The target is the Rpo4 subunit of a DNA-directed RNA polymerase from the Asgard archaea, possibly only one domain of it. Rpo4 is known for pairing with Rpo7 to form the stalk of the archaeal enzyme. The chain modelled here is: MEDIKMVKEKIKETQLTLAEVKNILQKREKEGELSYVQRVTLDYANKMTSLTVQQARSLVKELVNMGVSENTAIQIVNALPEYKEELNVFLTGEKNFAPEEIEAMLKKIKEYKQ

The site is mostly greasy, with a polar rim. On the target's helices it offers L18, V21, V37, V40, M48, V89 and F90, the tyrosines Y36 and Y44, and the more polar K12, T41, Q75, N78, E86 and K113, along with the small A79. Loops add Q15, L16, L80, P81 and E82.

The binder is a minibinder of 68 residues that meets this site with its first two helices. It starts as: SEEERELEELADQFLDLVDEAGSSGAPKRVVSAFGSKVVAALATDDIESVREALSSMEDVISRLRRRR

In the starting model, binder helix 1 sets E8, A11 and D12 against target Y36, with F14 and L15 near V40 and F14 also on Y44. In helix 2, R29, A33, F34 and K37 face the region from Y83 to F90, S32 and S36 reach the stretch around N78 and A79, V39 lies against L18 and Y44, and L42 meets V37. Every structure and every verdict below is computed; no experiment stands behind any of them. Each mutant is built on the best design so far and takes its place only if it is predicted to do better.

The first mutant is D12L/V39F. Following these replacements, the complex with the target is predicted to be less stable, so the starting design stays. D12, in helix 1, hydrogen-bonds to target Y36, and V39, in helix 2, touches L18 and Y44. The model places the mutant too unreliably to show what the new side chains do. Leucine cannot make D12's hydrogen bond, which may be part of the cost, but the share of each replacement is unknown.

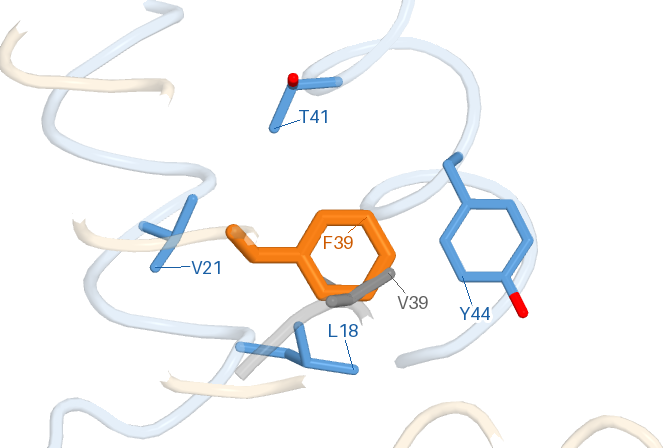
V39F beside target residues L18, V21, T41 and Y44, with the old side chain in gray, the new one in orange and the target's residues in blue. These views use one predicted model apiece and draw its polar contacts as dashes; the description keeps to bonds found in a majority of the models.

Next comes S36W, in helix 2. The mutant's affinity probably stays level with that of the best design so far, which is kept. S36 hydrogen-bonds through its side chain to the backbone of N78, and through its own backbone to Y44. Tryptophan gives these up and lies instead on target I11, T14 and L18, while the whole binder shifts and its T44 meets K12. Perhaps the new greasy contact roughly pays for the lost polar ones.

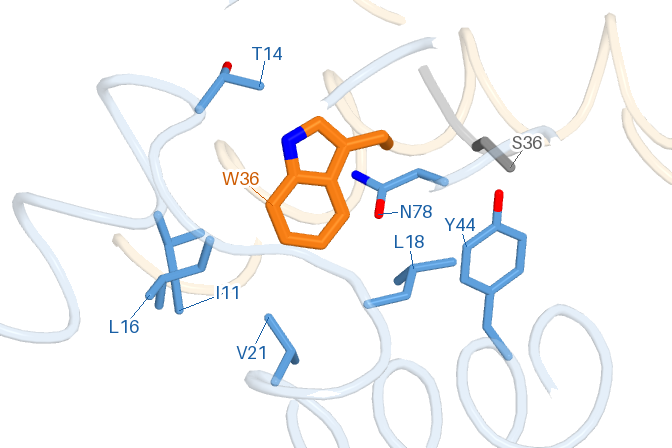
S36W, with target residues I11, T14, L16, L18, V21, Y44 and N78 drawn.

L7H changes a residue near the start of helix 1. Modelled in complex with the target, this mutant is seemingly no different as a binder, and the starting design stays. L7 only grazes target V37, whereas H7 rests against it. Elsewhere V30 picks up E86, V89 and F90, while A11 and F14 let go of V40 and the backbone of S36 loses its hydrogen bond to Y44. These gains and losses may simply offset each other.

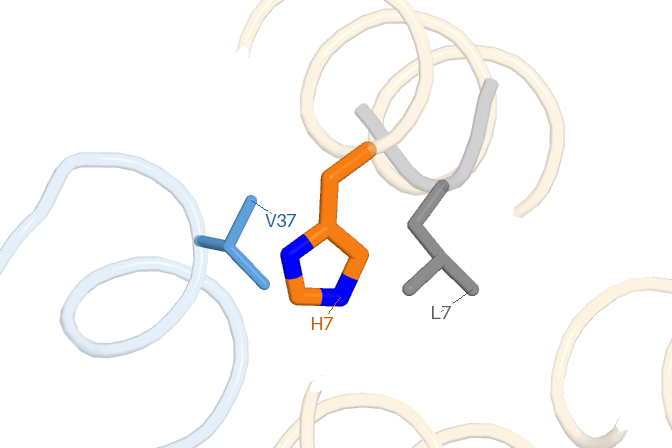
L7H, shown with target residue V37.

K37L swaps a charged helix 2 side chain for a greasy one. Following this replacement, the complex is predicted to be equally stable, and nothing is carried forward. K37 lies on target F90; L37 lies on Q75 instead. V30 gains E86, A33 gains A79 and F34 gains F90, but A11 loses V40 and S36 loses its hydrogen bonds to Y44 and to the backbone of N78. The lysine's charge has no partner among the listed contacts, which may be why losing it costs little.

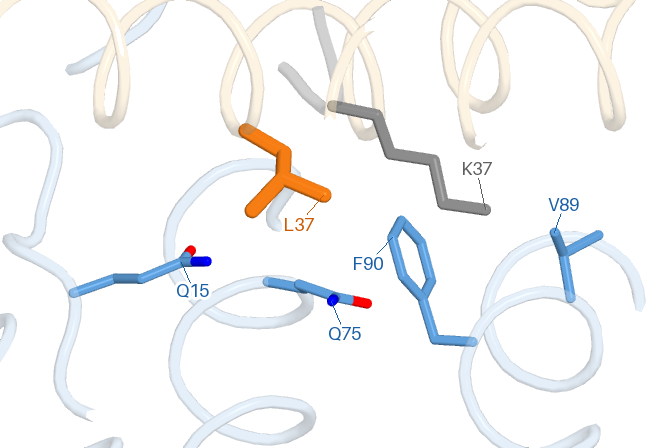
K37L, with target residues Q15, Q75, V89 and F90 drawn.

V39A/T44L makes one helix 2 residue smaller and another larger and greasier. The mutant's affinity probably rises above that of the best design so far, and it becomes the new best. V39 touches target L18 and Y44; A39 keeps only Y44. T44 has no lasting contact with the target, while L44 settles on L16. A greasy side chain meeting a greasy loop residue is a plausible source of the gain, though the pair was tried together and the credit cannot be divided.

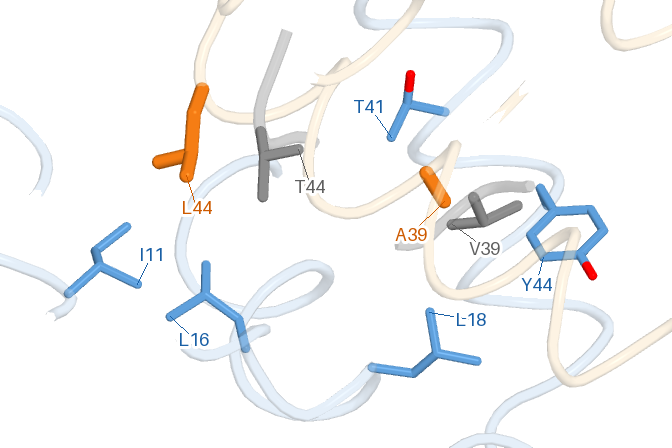
V39A/T44L, with target residues I11, L16, L18, T41 and Y44 drawn.

S36Y/K37N alters neighbours in helix 2. Modelled in complex with the target, this mutant is seemingly a weaker binder, and V39A/T44L remains the best. In that design S36 touches target L18 and N78 and hydrogen-bonds through its side chain to the backbone of N78, while K37 only skims Q75. No dependable placement emerges for the mutant, so its contacts explain nothing. Tyrosine's bulk in place of a small serine is one possible cause.

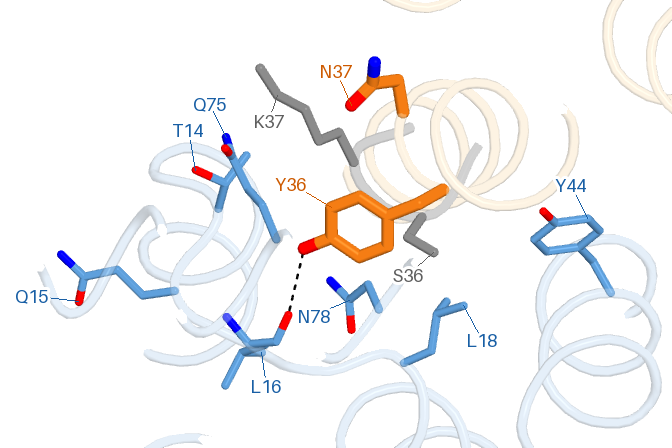
S36Y/K37N, with target residues T14, Q15, L16, L18, Y44, Q75 and N78 drawn.

F14I/A43Y removes an aromatic ring from helix 1 and adds one to helix 2. Following these replacements, the complex is predicted to be much less stable, and the mutant is dropped. F14 lies on target Y44 and A43 on V21. The model again gives no trustworthy placement, so what I14 and Y43 do is unknown. A likely factor is size: tyrosine is far larger than the alanine that sits against V21. The loss of F14's ring may matter as well.

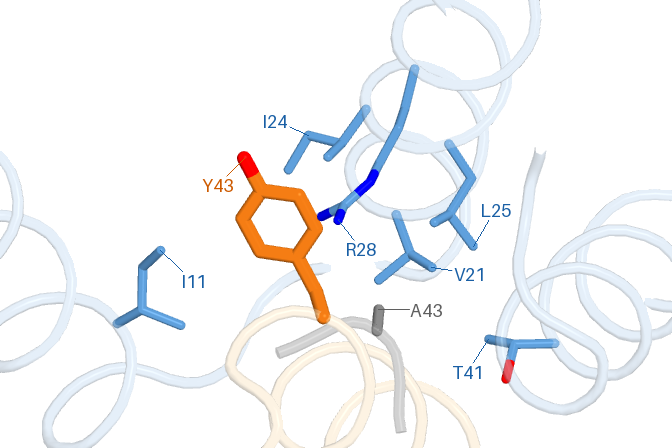
A43Y, with target residues I11, V21, I24, L25, R28 and T41 drawn.

A39L/L42V changes two greasy positions in helix 2. The mutant's affinity probably sinks below that of the best design so far, which stays as it is. A39 touches target Y44, and L42 touches V37. Where their replacements end up cannot be read from the model, which does not settle on a placement. Leucine brings more bulk to position 39 and valine brings less to 42, so either contact could be upset; the mutant does not show which.

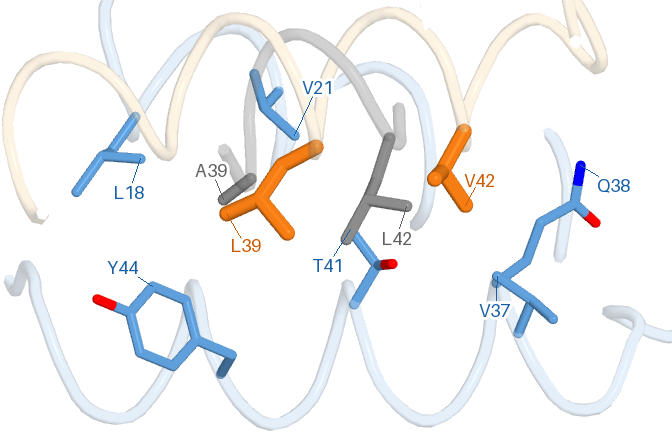
A39L/L42V, with target residues L18, V21, V37, Q38, T41 and Y44 drawn.

S36G strips a helix 2 residue of its side chain. Modelled in complex with the target, this mutant is seemingly a much stronger binder, and it becomes the new best. S36 touches L18 and N78 and holds the backbone of N78 with its side chain. G36 keeps only light contact with L18, Y44 and N78, while V30 gains V89. Fewer contacts at the position itself do not explain so large a gain. It may be that this tight spot favors having no side chain, even though glycine usually weakens a helix.

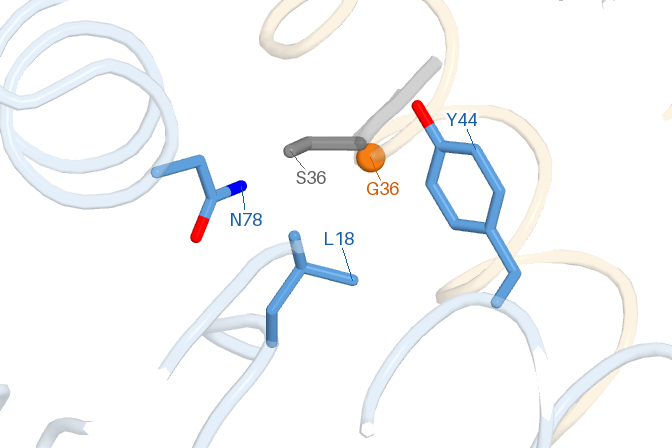
S36G, with target residues L18, Y44 and N78 drawn.

V18F/G35N enlarges one residue in each helix. Following these replacements, the complex is predicted to be much less stable, and S36G remains the best. V18 rests on target Y44, and G35 lightly meets the same tyrosine. The mutant has no reliable placement, so no contact can be blamed. Both new side chains are larger than the old, and crowding around Y44 is a reasonable guess, but the replacements cannot be judged separately.

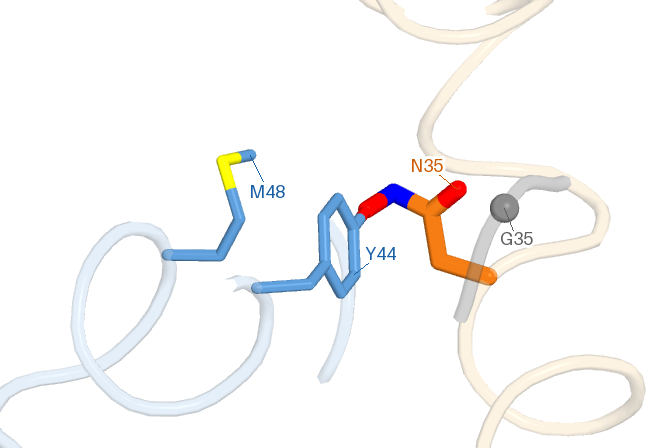
G35N, with target residues Y44 and M48 drawn.

F14L/L44H touches helix 1 and the far end of helix 2. The mutant's affinity probably sinks far below that of the best design so far, and neither replacement is kept. L14 still lies on target Y44, as F14 does, but H44 loses the contact that L44 makes with L16. R29 also drops its hydrogen bond to the backbone of L80, and K37 leaves Q75, while A11 gains V40. Histidine is more polar than leucine and a poorer match for L16, which may account for part of the drop.

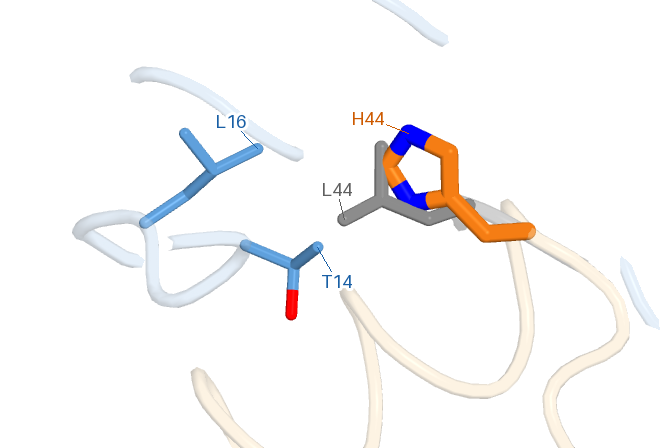
L44H, with target residues T14 and L16 drawn.

A40V/A43L makes two helix 2 alanines larger. Modelled in complex with the target, this mutant is seemingly a weaker binder, and the best design so far stands. Yet V40 rests on L16, which A40 only brushes along with V21, and L43 reaches I24 and L25 as well as V21. L44 trades L16 for K8, with a hydrogen bond from its backbone, and the binder's D45 forms a salt bridge with K8. R29 loses the backbone of L80. The added contacts do not explain a loss; the extra bulk may push other residues off their marks.

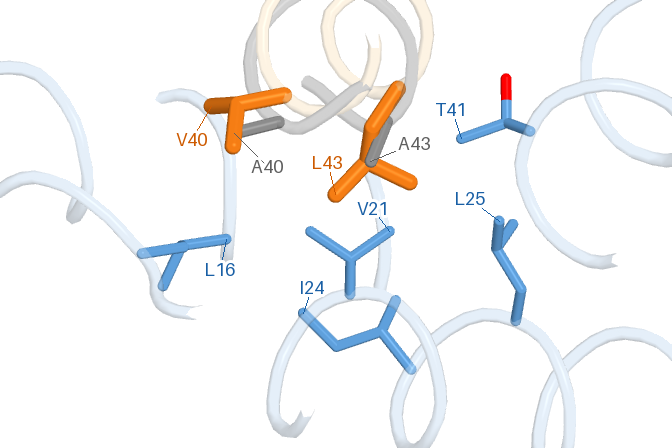
A40V/A43L, with target residues L16, V21, I24, L25 and T41 drawn.

G25R alters the loop between the two helices. Following this replacement, the complex is predicted to be much less stable, and the glycine is kept. Neither G25 nor R25 has a lasting contact with the target. The one listed change is at R29, which loses its hydrogen bond to the backbone of L80, and that seems too little to explain the size of the drop. Glycine is more flexible than any other residue, so the loop may depend on it.

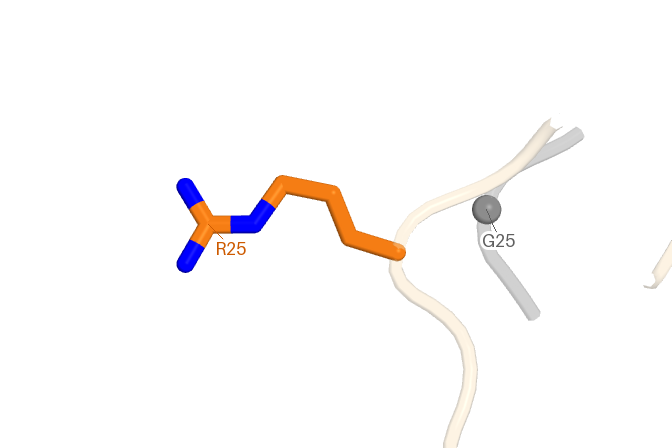
G25R, where no target residue is close enough to be drawn.

S32A/A40V again works within helix 2. The mutant's affinity probably sinks far below that of the best design so far, so both replacements are left out. S32 bonds to Y44 through its backbone and to the backbone of N78 through its side chain. A32 keeps the first, loses the second and touches M48. V40 lies on L16 and V21, but L44 comes away from L16. The lost hydrogen bond and the larger side chain at 40 are both candidates, and this mutant cannot separate them.

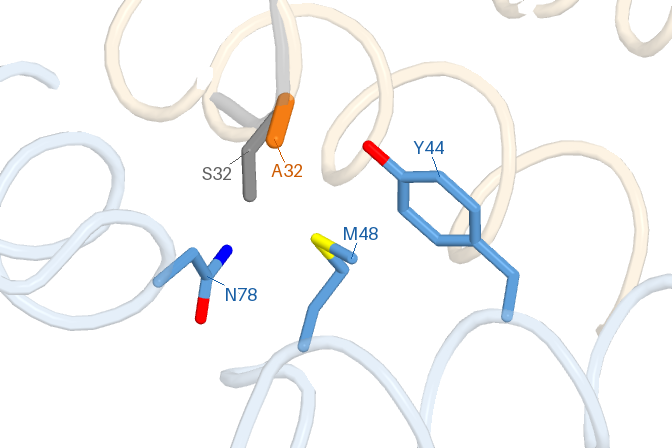
S32A, with target residues Y44, M48 and N78 drawn.

K28V/A39L puts greasier residues at two helix 2 positions. Modelled in complex with the target, this mutant is seemingly a much weaker binder, and it is not carried forward. V28 grazes M48 just as K28 does. L39 touches L18 and T41 as well as the Y44 that A39 already meets, and L15 gains Y44. Against that, D12 leaves Y36, R29 loses the backbone of L80 and the backbone of S32 loses Y44. Leucine's extra bulk may be what disturbs these neighbours.

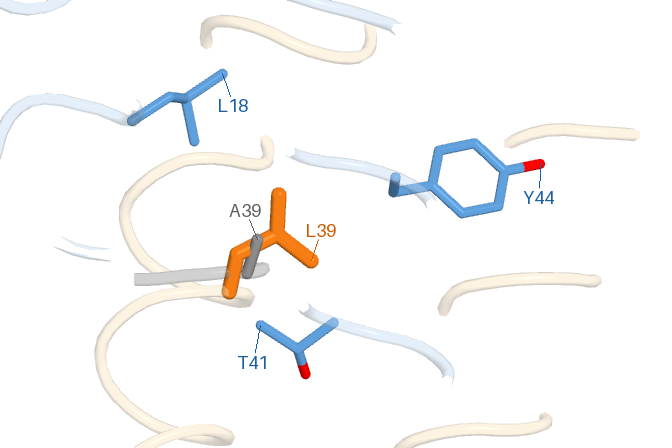
A39L, with target residues L18, T41 and Y44 drawn.

R29L/A33P changes two residues in the first half of helix 2. Following these replacements, the complex is predicted to be less stable, and the best design so far stays. R29 hydrogen-bonds to the backbone of L80 and forms a salt bridge with E82, despite the like charge of K113 nearby. L29 settles on A79, P81, E86 and F90. P33 keeps Q75 and F90 but loses A79; V30 loses V89, the backbone of S32 loses Y44, and K37 loses Q75. Leucine cannot pair with E82's charge, a likely part of the cost, though proline, a poor fit inside a helix, may add its own.

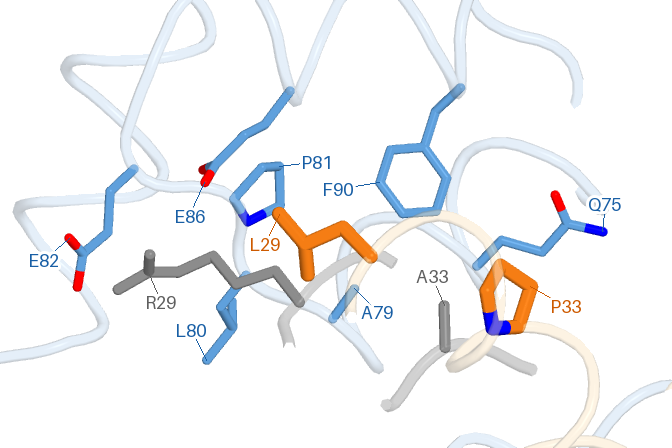
R29L/A33P, with target residues Q75, A79, L80, P81, E82, E86 and F90 drawn.

S32A/K37R makes one helix 2 residue less polar and exchanges one positive charge for another. The mutant's affinity probably rises above that of the best design so far, and it becomes the new best. A32 keeps its backbone hydrogen bond to Y44 but gives up the side-chain bond to the backbone of N78. R37 lies on Q75, as K37 does. These contacts do not explain the gain. Alanine favors helices more than serine does, which may help, but the two replacements are not tested apart.

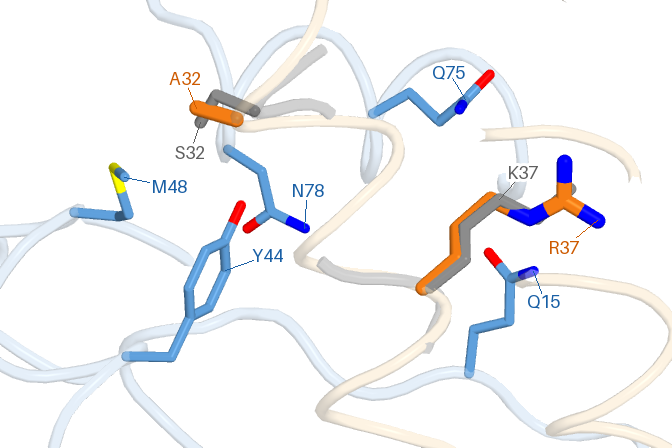
S32A/K37R, with target residues Q15, Y44, M48, Q75 and N78 drawn.

A40V appears by itself in the next mutant. Modelled in complex with the target, it is seemingly a much weaker binder, and alanine stays at 40. V40 touches L16, just as A40 does, and A11 gains V40 of the target. Meanwhile R29 loses the backbone of L80, V30 loses F90 and A33 loses Q75. With no partner to share the blame, the replacement itself is predicted to be harmful here; even valine's modest extra bulk may be too much.

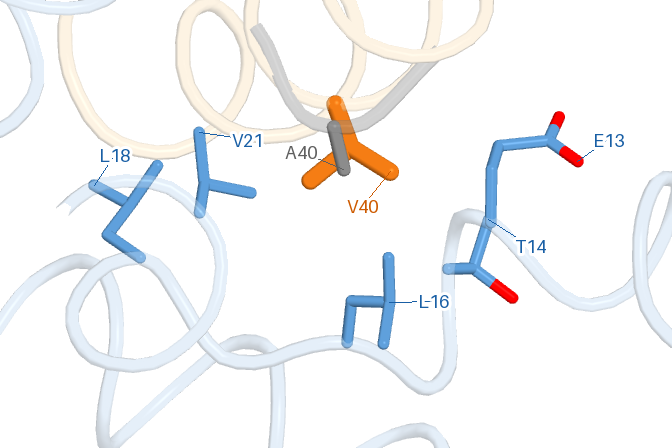
A40V, with target residues E13, T14, L16, L18 and V21 drawn.

G35E gives helix 2 a long, charged side chain. Following this replacement, the complex is predicted to be less stable, and the glycine is kept. G35 only skims Y44, while E35 lies against it and hydrogen-bonds to it, and the binder's D45 forms a salt bridge with target R28. In exchange, V18 leaves Y44 and R37 leaves Q75. Perhaps the larger side chain takes room at Y44 that V18 needs.

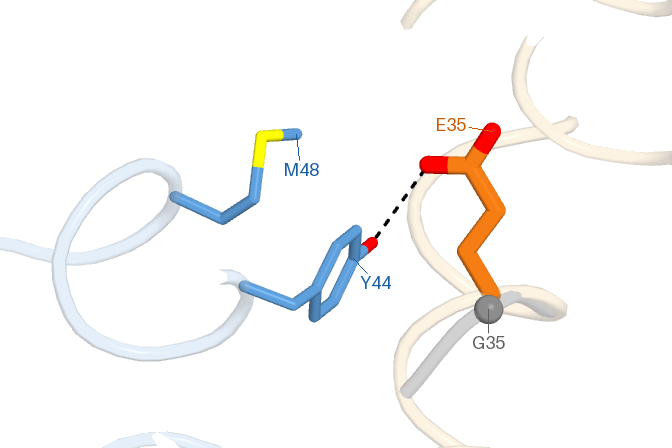
G35E, with target residues Y44 and M48 drawn.

The best design overall is therefore the S32A/K37R mutant, which also carries V39A, T44L and S36G. It is predicted to be a far stronger binder than the starting design. Its sequence is: SEEERELEELADQFLDLVDEAGSSGAPKRVVAAFGGRVAAALALDDIESVREALSSMEDVISRLRRRR

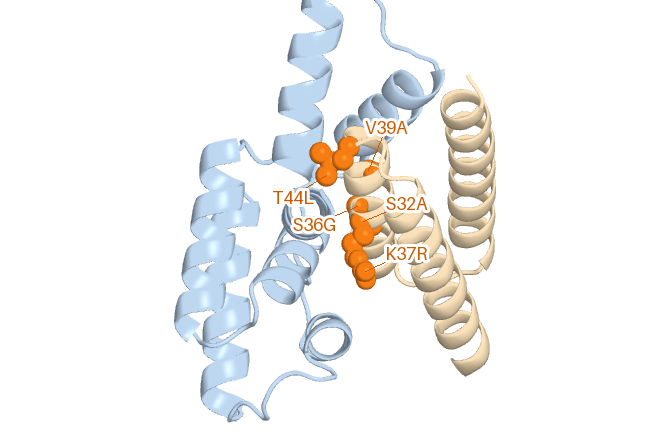
The whole final complex, with the target in pale blue, the binder in pale orange and the side chains that differ from the start as orange spheres.

What the predictions favor on this target is a closely fitted helix 2, with small residues where it runs near Y44 and L16 and larger ones at chosen points. Position 36 does best as glycine: tryptophan is no better than serine, and tyrosine loses, though alongside K37N. Position 35 also favors glycine, since glutamate loses alone and asparagine loses in company. Alanine suits 40, where valine fails even by itself. It also looks best at 39 and 43, but every larger residue tried there came with a second replacement, so that advice is less certain.

Some positions need substance. Leucine at 44 meets L16 and belongs to a winning pair, while histidine there belongs to a losing one. F14 lies on Y44, and both attempts to replace it, with isoleucine and with leucine, lose badly in company, so an aromatic residue is the safer choice. L15 and L42 supply greasy contacts to V40 and V37, V18 serves Y44, and V30 and A33 cover the patch around F90.

Polar side chains earn their place at the rim. R29 pairs with the acids E82 and E86 and holds the backbone of L80, and D12 hydrogen-bonds to Y36; each is lost only in mutants that change something else too, so keeping them is prudent rather than proven. Position 37 is tolerant: leucine is level with lysine, and arginine sits in a winning pair. Alanine at 32 wins beside K37R and loses beside A40V, which is harmful alone, so the side-chain bond to N78 seems dispensable.

Avoid adding bulk to helix 2 merely to gain contacts, because several mutants here touch more of the target and are still predicted to bind less well. Leave the loop glycine G25 alone as well, even though it never touches the target.